# Mutating a minibinder against a Bacillota RNA polymerase sigma factor

The target is an RNA polymerase sigma factor from Bacillota, or possibly one domain of it.

Target sequence: MEYTDSEIIDRCLKGNGEYYEILVKRYKKRIYNIAYRFTNNNEDALDITQEVFIKAYNSLDKYDPKFKFVSWILKITTNYCLDNKKKKRLDTMDINLDIENSDTAASAENVFLHKENKREITEAINRLPDKYRILIIMYHNQNLSYKEMSEVLNISMTKVKNRLYRARNILKENLESVKKEESKWIAKKLQC

Starting minibinder: MFSEELKKELESLIGPGVSFYRFLRLLKLLPSPEAIAFAKKIFKKAFRRWIFDDDDDDEEEAE

Here is the predicted structure of the unmutated complex.
């Protein structure tokens, strides 16, 4: 009942493609979460997740079993996340979900302050160059080890560590910049 | 070529319980890029439900 990823892939390659559903079930949430954290958009994340599994299935014969399947499919995922053209095309469906989640019944001041903290962190992350933003997601959101990140990105562990260090420093600067913008708004509000 | 009849057929075939594998097989049979794009769009609705619903109901597998 509990098949390894390699056993499932072997069955798929032998014509038993229905076994692929097990891989989809194992990895769909993880891939969606990475895509969502990268794009901040439900519809973009769903499209990326769908395309990742389509690509992976059509490329199963190219999977090298010396590497973990999770590393291979996350590599496909990061490649899709870094595709700027696909990101731009998927923005238009986001508006309807925002309307559904609009909540003006709570205290406007309380809701504003809570949303501003999330917006500061999200905006600071979004100001990262794409190559650093994906590292932050992989390490801090997905809890990948340096070794696992090295396999996914096909770079040395030393390079992973150095890029994460740079990413954290840039994130700190971006967060300070976002907070400075908030301070200007608060100062303006208090001036009258 | 991308008729209302084909659209209705796709909506029937890509129901809430359709597996990703059956979706993949259907994609290979579709005659046009427009039909493929539509199938992907309606499958995304089922896929969204599937992602979020698994978190709620795995009492049997949990124990």
């Amino acid at each position: 009942m509990e098949y390894t990823d390699s056993e499932i892939i072997d069955r798929c390659l032998k014509g038993n493609g229905e076994y692929y559903e097990i891989l989809v079930k194992r990895y769909k949430k993880r891939i969606y979460n990475i895509a969502y954290r990268f794009t901040n958009n439900n519809e973009d994340a769903l499209d990326i997740t769908q395309e990742v599994f389509i690509k992976a299935y059509n490329s199963l014969d190219k999977y090298d079993p010396k590497f973990k399947f999770v590393s291979w499919i996350l590599k496909i995922t990061t490649n899709y996340c870094l595709d700027n053209k696909k990101k731009k095309r998927l923005d238009t469906m986001d508006i309807n979900l925002d309307i559904e989640n609009s909540d003006t019944a709570a205290s406007a001041e309380n809701v504003f302050l809570h949303k501003e903290n999330k917006r500061e962190i999200t905006e600071a992350i979004n100001r990262l160059p794409d190559k650093y933003r994906i590292l932050i997601i992989m390490y801090h959101n997905q809890n990948l080890s340096y070794k696992e990140m090295s396999e996914v990105l096909n770079i040395s562990m030393t390079k992973v560590k150095n890029r994460l260090y740079r990413a954290r420093n840039i994130l700190k600067e971006n967060l300070e910049s976002v907070k400075k913008e908030e301070s200007k708004w608060i100062a303006k509000k208090l001036q009258c | 070529m991308f008729s209302e009849e084909l659209k209705k057929e796709l909506e029937s075939l890509i129901g809430p319980g359709v597996s990703f594998y059956r979706f993949l097989r259907l994609l290979k049979l579709l005659p046009s890029p427009e039909a493929i794009a539509f199938a992907k769009k309606i499958f995304k609705k089922a896929f969204r439900r599937w992602i979020f619903d698994d978190d709620d109901d795995d009492e049997e597998e949990a124990e």

All structures and binding effects described here were predicted by computation, and none is an experimental finding.

## K40->R/K44->R/I51->V

The first candidate, K40->R/K44->R/I51->V, was a poorer predicted binder than the starting design, which remained the reference. All three positions lie in the binder's third helix. R40 reproduced the lysine's interactions with target Q50 and E51, but R44 kept the salt bridge to target D47 while losing the one to E43. The shorter V51 still touched target Y32 and no longer reached K28. Either loss may have contributed.

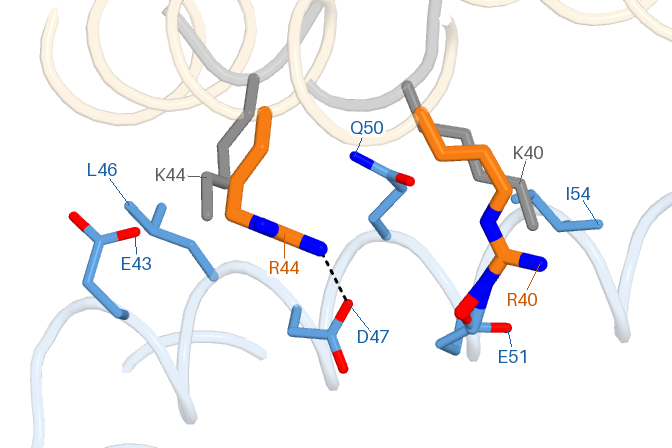
K44->R and K40->R near target E43, D47, Q50 and E51, with old side chains in gray, new ones in orange and target residues in blue. Each close-up shows one of several predicted models, with close polar atoms joined by dashes; only those that persist from model to model count as bonds in the text.

## Y21->Q/R48->I/I51->D

Predicted affinity was lower with Y21->Q/R48->I/I51->D. In the second helix, Q21 stayed against target G17 and E18 but lacked the tyrosine's contact with Y57 and its hydrogen bond to E21. I48 preserved the contact with target L46. D51 gave up target Y32 for a salt bridge to K28, while binder D54 lost its own bridge to that lysine. The new ion pair was probably poor compensation for the lost packing.

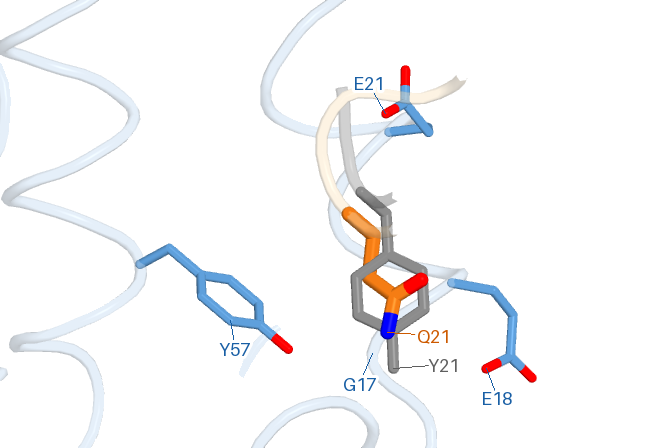
Y21->Q beside target G17, E18, E21 and Y57.

## K40->E

On its own, K40->E was predicted to diminish binding. The main-chain hydrogen bond to target Q50 survived, but the salt bridge to target E51 gave way to two neighboring carboxylates. That repulsion is the likely cause, and small gains at binder K44 and W50 did not offset it.

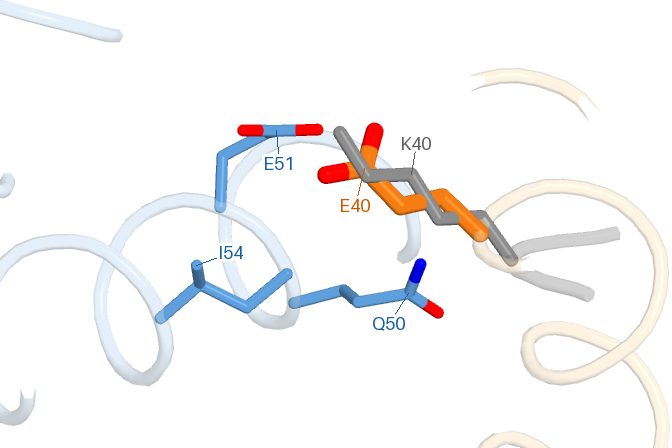
K40->E with target Q50, E51 and I54.

## F43->W

F43->W left predicted affinity essentially unchanged and was not kept. Both rings rested against target Q50 from the third helix, and the larger indole found no additional partner. Binder F20 merely exchanged a contact with target Q50 for one with Y20.

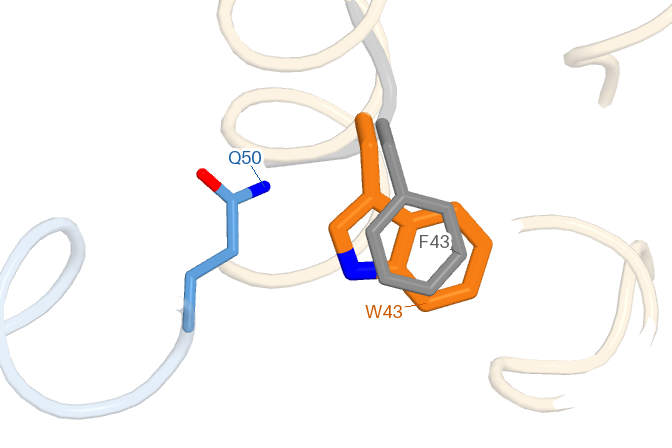
F43->W next to target Q50.

## K44->N

K44->N was predicted to boost binding, and this candidate became the reference. The lysine had formed salt bridges with target E43 and D47. Asparagine gave those up, stayed against L46 and hydrogen-bonded to D47 and Q50, while binder K40 settled closer to target Q50. A short, neutral amide could apparently serve here, perhaps because exposed salt bridges are worth relatively little in water.

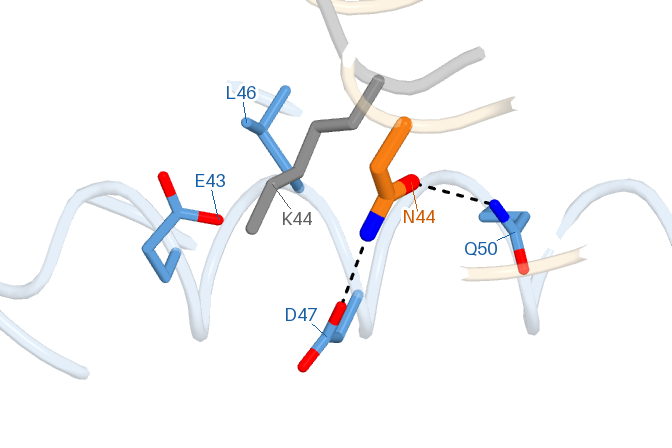
K44->N among target E43, L46, D47 and Q50.

## F23->S/L24->F/W50->V

With F23->S/L24->F/W50->V, predicted affinity was far lower. The binder could not be placed reliably, so only the old contacts are informative. F23 had rested on target Q50, L24 had fitted among target Y20, I54 and Y57, and W50 had covered target V24 and K28. Shrinking two aromatics while enlarging the leucine may have spoiled the fit, though the effects cannot be separated.

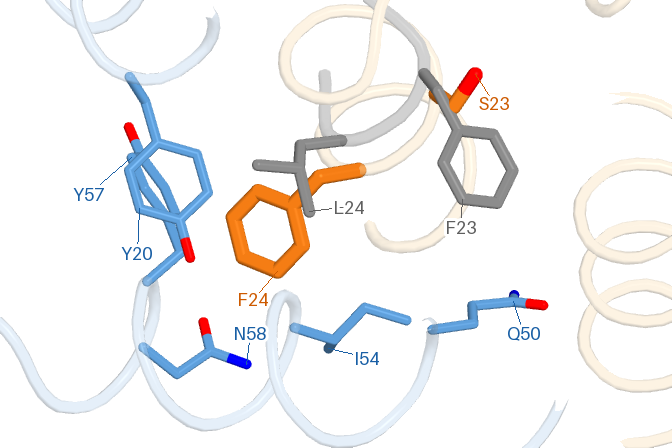
L24->F and F23->S with target Y20, Q50, I54 and Y57.

## F23->V/F52->Y/E60->D

The combination F23->V/F52->Y/E60->D was expected to hurt binding. V23 lost the contact that phenylalanine had made with target Q50. At the end of the third helix, Y52 replaced nonpolar packing against target Y32 with hydrogen bonds to Y32 and N42, which may not have repaid the cost of desolvating a hydroxyl. Position 60, in the acidic tail, had no lasting partner before or after.

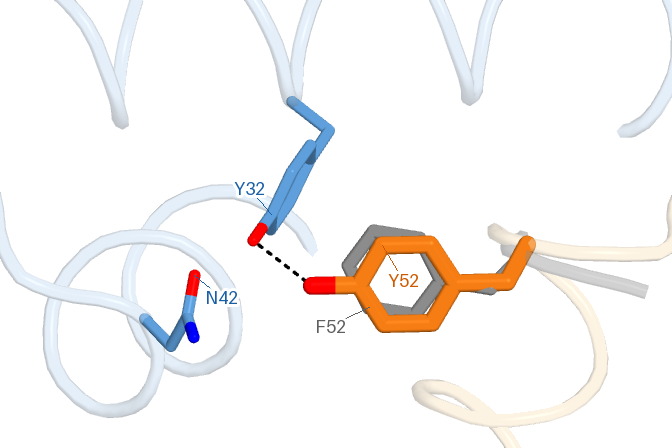
F52->Y near target Y32 and N42.

## F20->H/K28->A/D54->F

F20->H/K28->A/D54->F gave a much poorer predicted binder, with no dependable bound arrangement. In the reference, F20 sat among target Y20, V24, Q50, F53 and I54, a largely hydrophobic patch that a polar imidazole should suit badly. That makes it the leading suspect, although the other mutations also altered contacts: binder K28 had grazed target Y57 and N58, and binder D54 had lain against target K29.

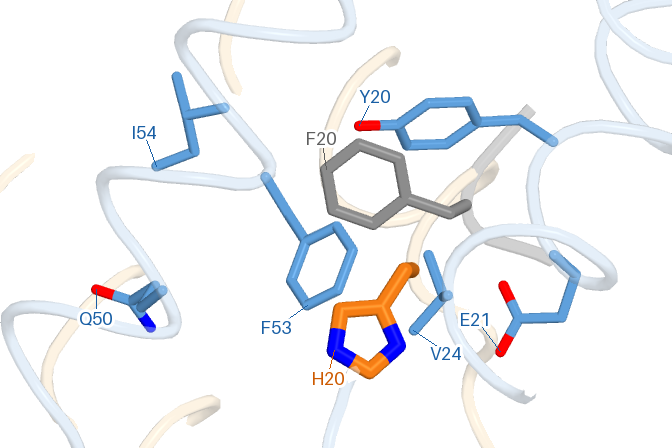
F20->H amid target Y20, V24, Q50, F53 and I54.

## F20->M/Y21->W/I51->M

Predicted binding was sharply diminished by F20->M/Y21->W/I51->M. W21 retained the tyrosine's partners, and M51 added target K28 and K29 to its contact with Y32. M20, however, kept target Y20, V24 and F53 while losing Q50 and I54, and binder F23 also came away from target Q50. A flexible methionine probably could not fill the space of the phenyl ring, though it was not tested alone.

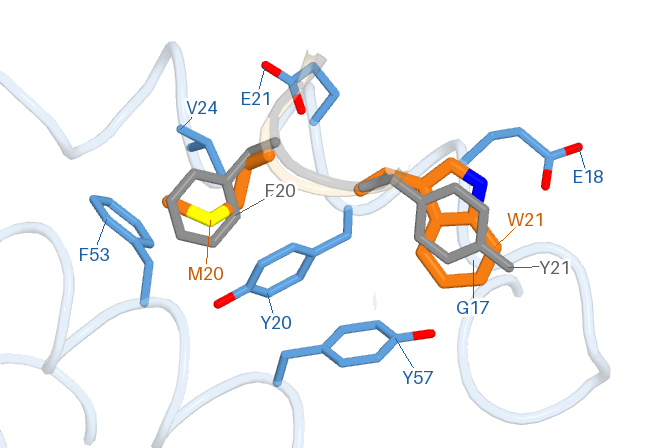
F20->M and Y21->W with target E18, Y20, E21, V24, F53 and Y57.

## V18->A/N44->K/A46->T

V18->A/N44->K/A46->T was expected to help binding and was carried forward as the reference. The restored K44 again bridged target E43 and D47, and also made main-chain hydrogen bonds with E43 and Q50. Binder R48 gained a salt bridge to target E43 and F47 reached target K28, although some packing by binder K40, F43 and W50 was lost.

Neither position 18, in a loop, nor position 46, in the third helix, held the target before or after. Since asparagine had earlier outperformed lysine, these two mutations may have changed how the helix presented K44, but the contacts do not settle this.

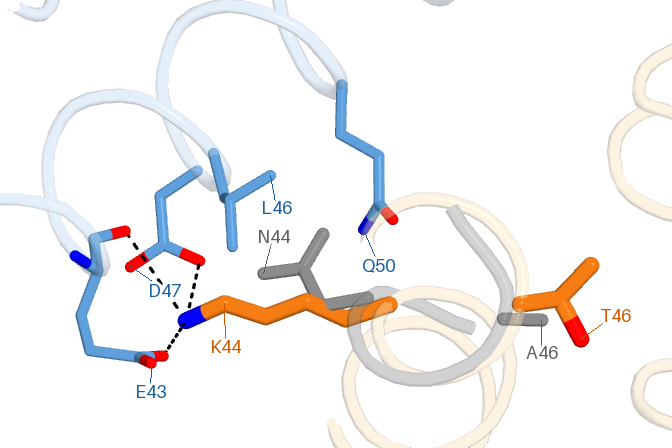
N44->K and A46->T near target E43, L46, D47 and Q50.

## F23->Y/F52->L/E59->D

Against the new reference, F23->Y/F52->L/E59->D had lower predicted affinity. Y23 hydrogen-bonded to target Q50 in place of the phenylalanine's packing against Q50 and I54, and binder K40 and K44 both lost their main-chain bonds to that glutamine. L52 fell away from target Y32, while position 59 remained free. Plain phenyl rings seemed the better fit at 23 and 52, though neither was varied alone.

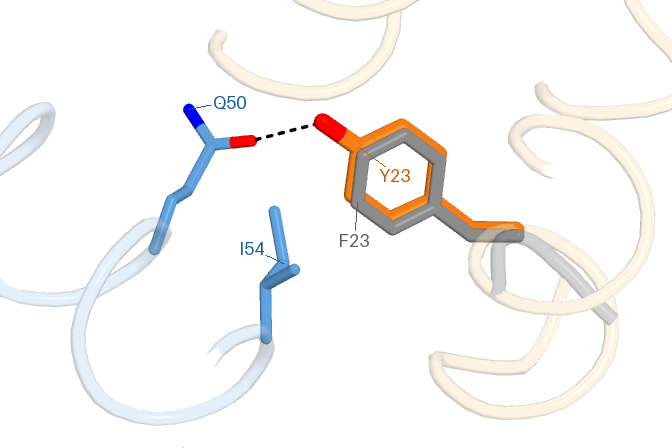
F23->Y beside target Q50 and I54.

## K40->R/K44->D/I51->V

K40->R/K44->D/I51->V was expected to hurt binding severely, and no trustworthy complex emerged. The same mutations at 40 and 51 had been less damaging alongside R44, albeit in an earlier background, which points toward the aspartate. It would put a negative charge where lysine had paired with target E43 and D47, a repulsion that neutral asparagine had avoided.

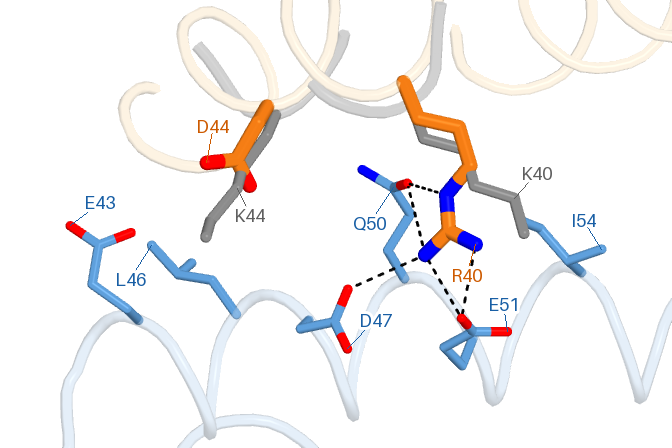
K40->R and K44->D with target E43, D47, Q50 and E51.

## R48->Y/D54->R/D56->F

The candidate carrying R48->Y/D54->R/D56->F was a poorer predicted binder. Y48 stayed against target L46 but could not replace the arginine's salt bridge to E43. In the tail, R54 lost the aspartate's slight contact with target K29, and F56 newly leaned on target K25 and K28. Removing acidic residues near these lysines, together with the lost bridge, plausibly outweighed the added packing.

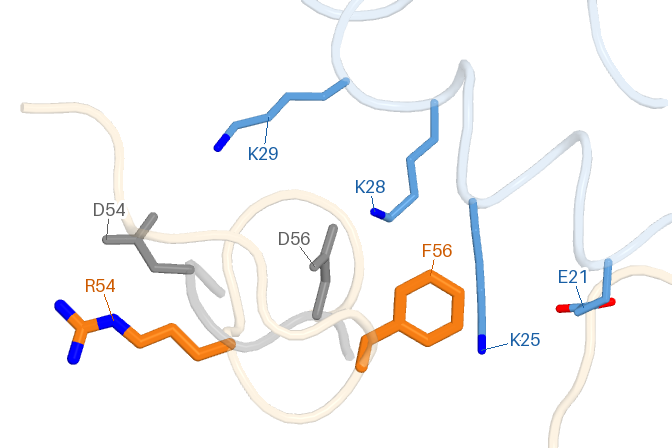
D56->F and D54->R near target K25, K28 and K29.

## D54->N

Predicted binding hardly moved with D54->N, and the reference stood. Aspartate and asparagine alike only brushed target K29, suggesting that this particular negative charge contributed little.

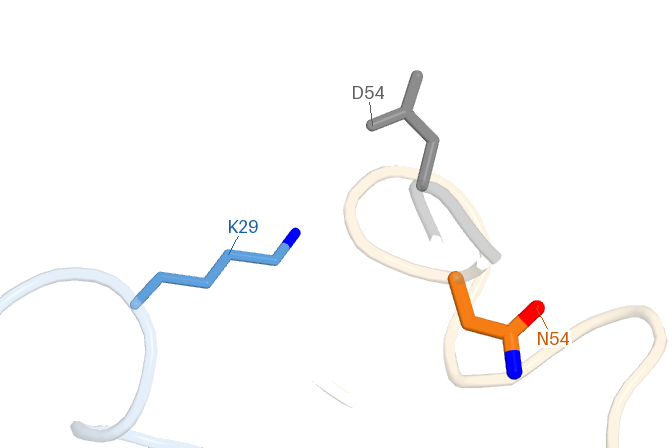
D54->N next to target K29.

## L24->Y/R48->P/E59->Q

L24->Y/R48->P/E59->Q was predicted to diminish binding greatly. Y24 kept target Y57 and hydrogen-bonded to N58, but abandoned the leucine's contacts with Y20 and I54, as though too large for that space. P48 lost both target E43 and L46, and a proline would also be likely to distort the third helix. Position 59 again had no steady partner.

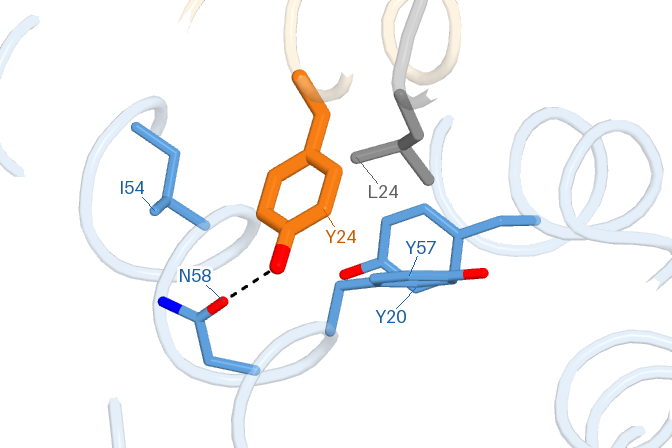
L24->Y with target Y20, I54, Y57 and N58.

## E60->R

The charge reversal E60->R made no appreciable difference to predicted affinity and was not adopted. Neither side chain engaged the target steadily, consistent with this end of the tail being exposed to solvent.

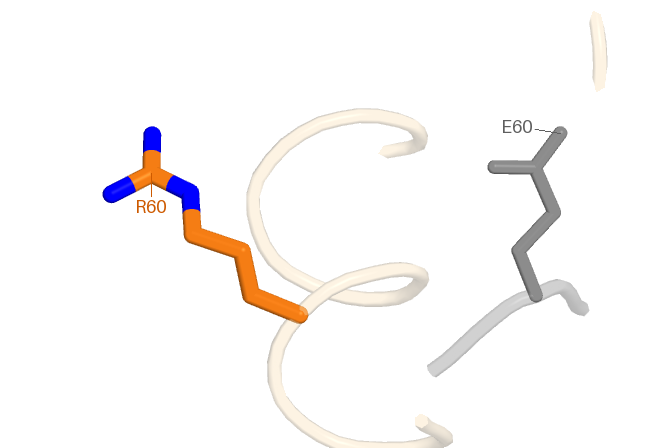
E60->R, with the old binder laid onto the new pose and no target residue close enough to draw.

## I14->L/L29->A/W50->Q

Predicted affinity was higher with I14->L/L29->A/W50->Q, which became the reference. Q50 in the binder formed a main-chain hydrogen bond to target K28, against which the tryptophan had lain. Binder S19 picked up target E21 and F47 reached target V24, while F20 lost target Y20. Positions 14 and 29, in the first and second helices, had no steady target contact in either form. Removing the indole may have let F47 settle in, but the gain belongs to the three mutations together.

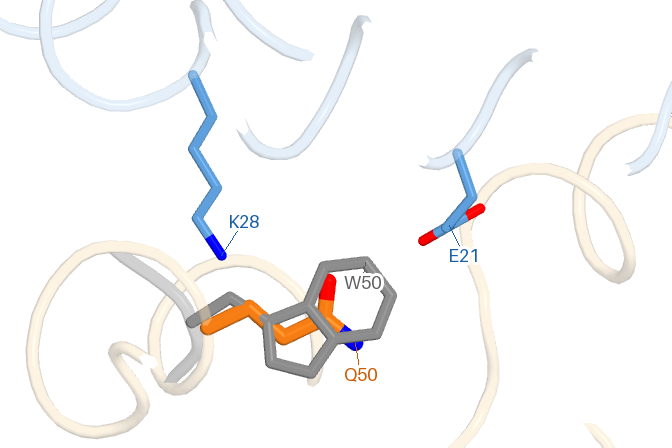
W50->Q near target E21 and K28.

## The resulting design

That candidate was the best overall, a far better predicted binder than the starting design, with a confidently modelled interface. It carried I14->L/V18->A/L29->A/A46->T/W50->Q, position 44 having returned to lysine. Of these, only position 50 contacted the target steadily.

Final sequence: MFSEELKKELESLLGPGASFYRFLRLLKALPSPEAIAFAKKIFKKTFRRQIFDDDDDDEEEAE

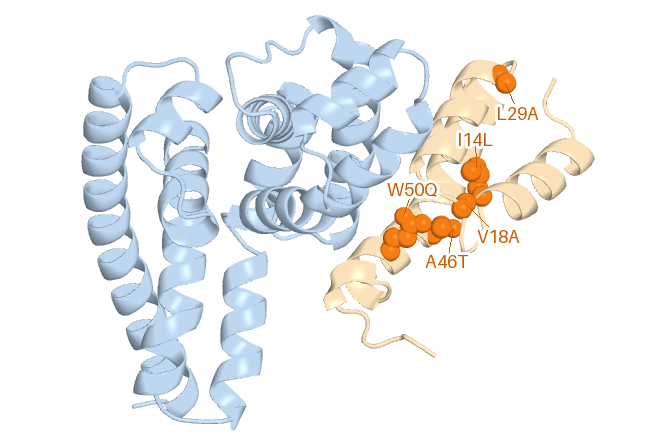
The final complex, with the target in pale blue, the binder in pale orange and side chains that differ from the start as orange spheres.

## What the target wants from a binder

The predictions favor a hydrophobic center, with binder F20 and F47 against target V24, Q50 and F53, and binder F23, L24 and L27 against target I54. Binder Y21 and L24 cover target Y57, while binder I51 and F52 cover target Y32. Candidates that altered 20, 21, 23, 24, 51 or 52 all fared worse, although always with several mutations at once. F47 and L27 were never varied.

Along the target's acidic edge, the predictions favor binder K40 opposite E51, R48 opposite E43, and lysine or neutral asparagine at 44 near D47. Binder D55 pairs with target K29. Position 50 needs no aromatic ring, and 43, 54 and 60 each tolerated a substitution without predicted gain.

The changes to avoid appear to be acids at 40 or 44, proline at 48, aromatic bulk at 24, and the exchange of close hydrophobic packing for an extra polar bond.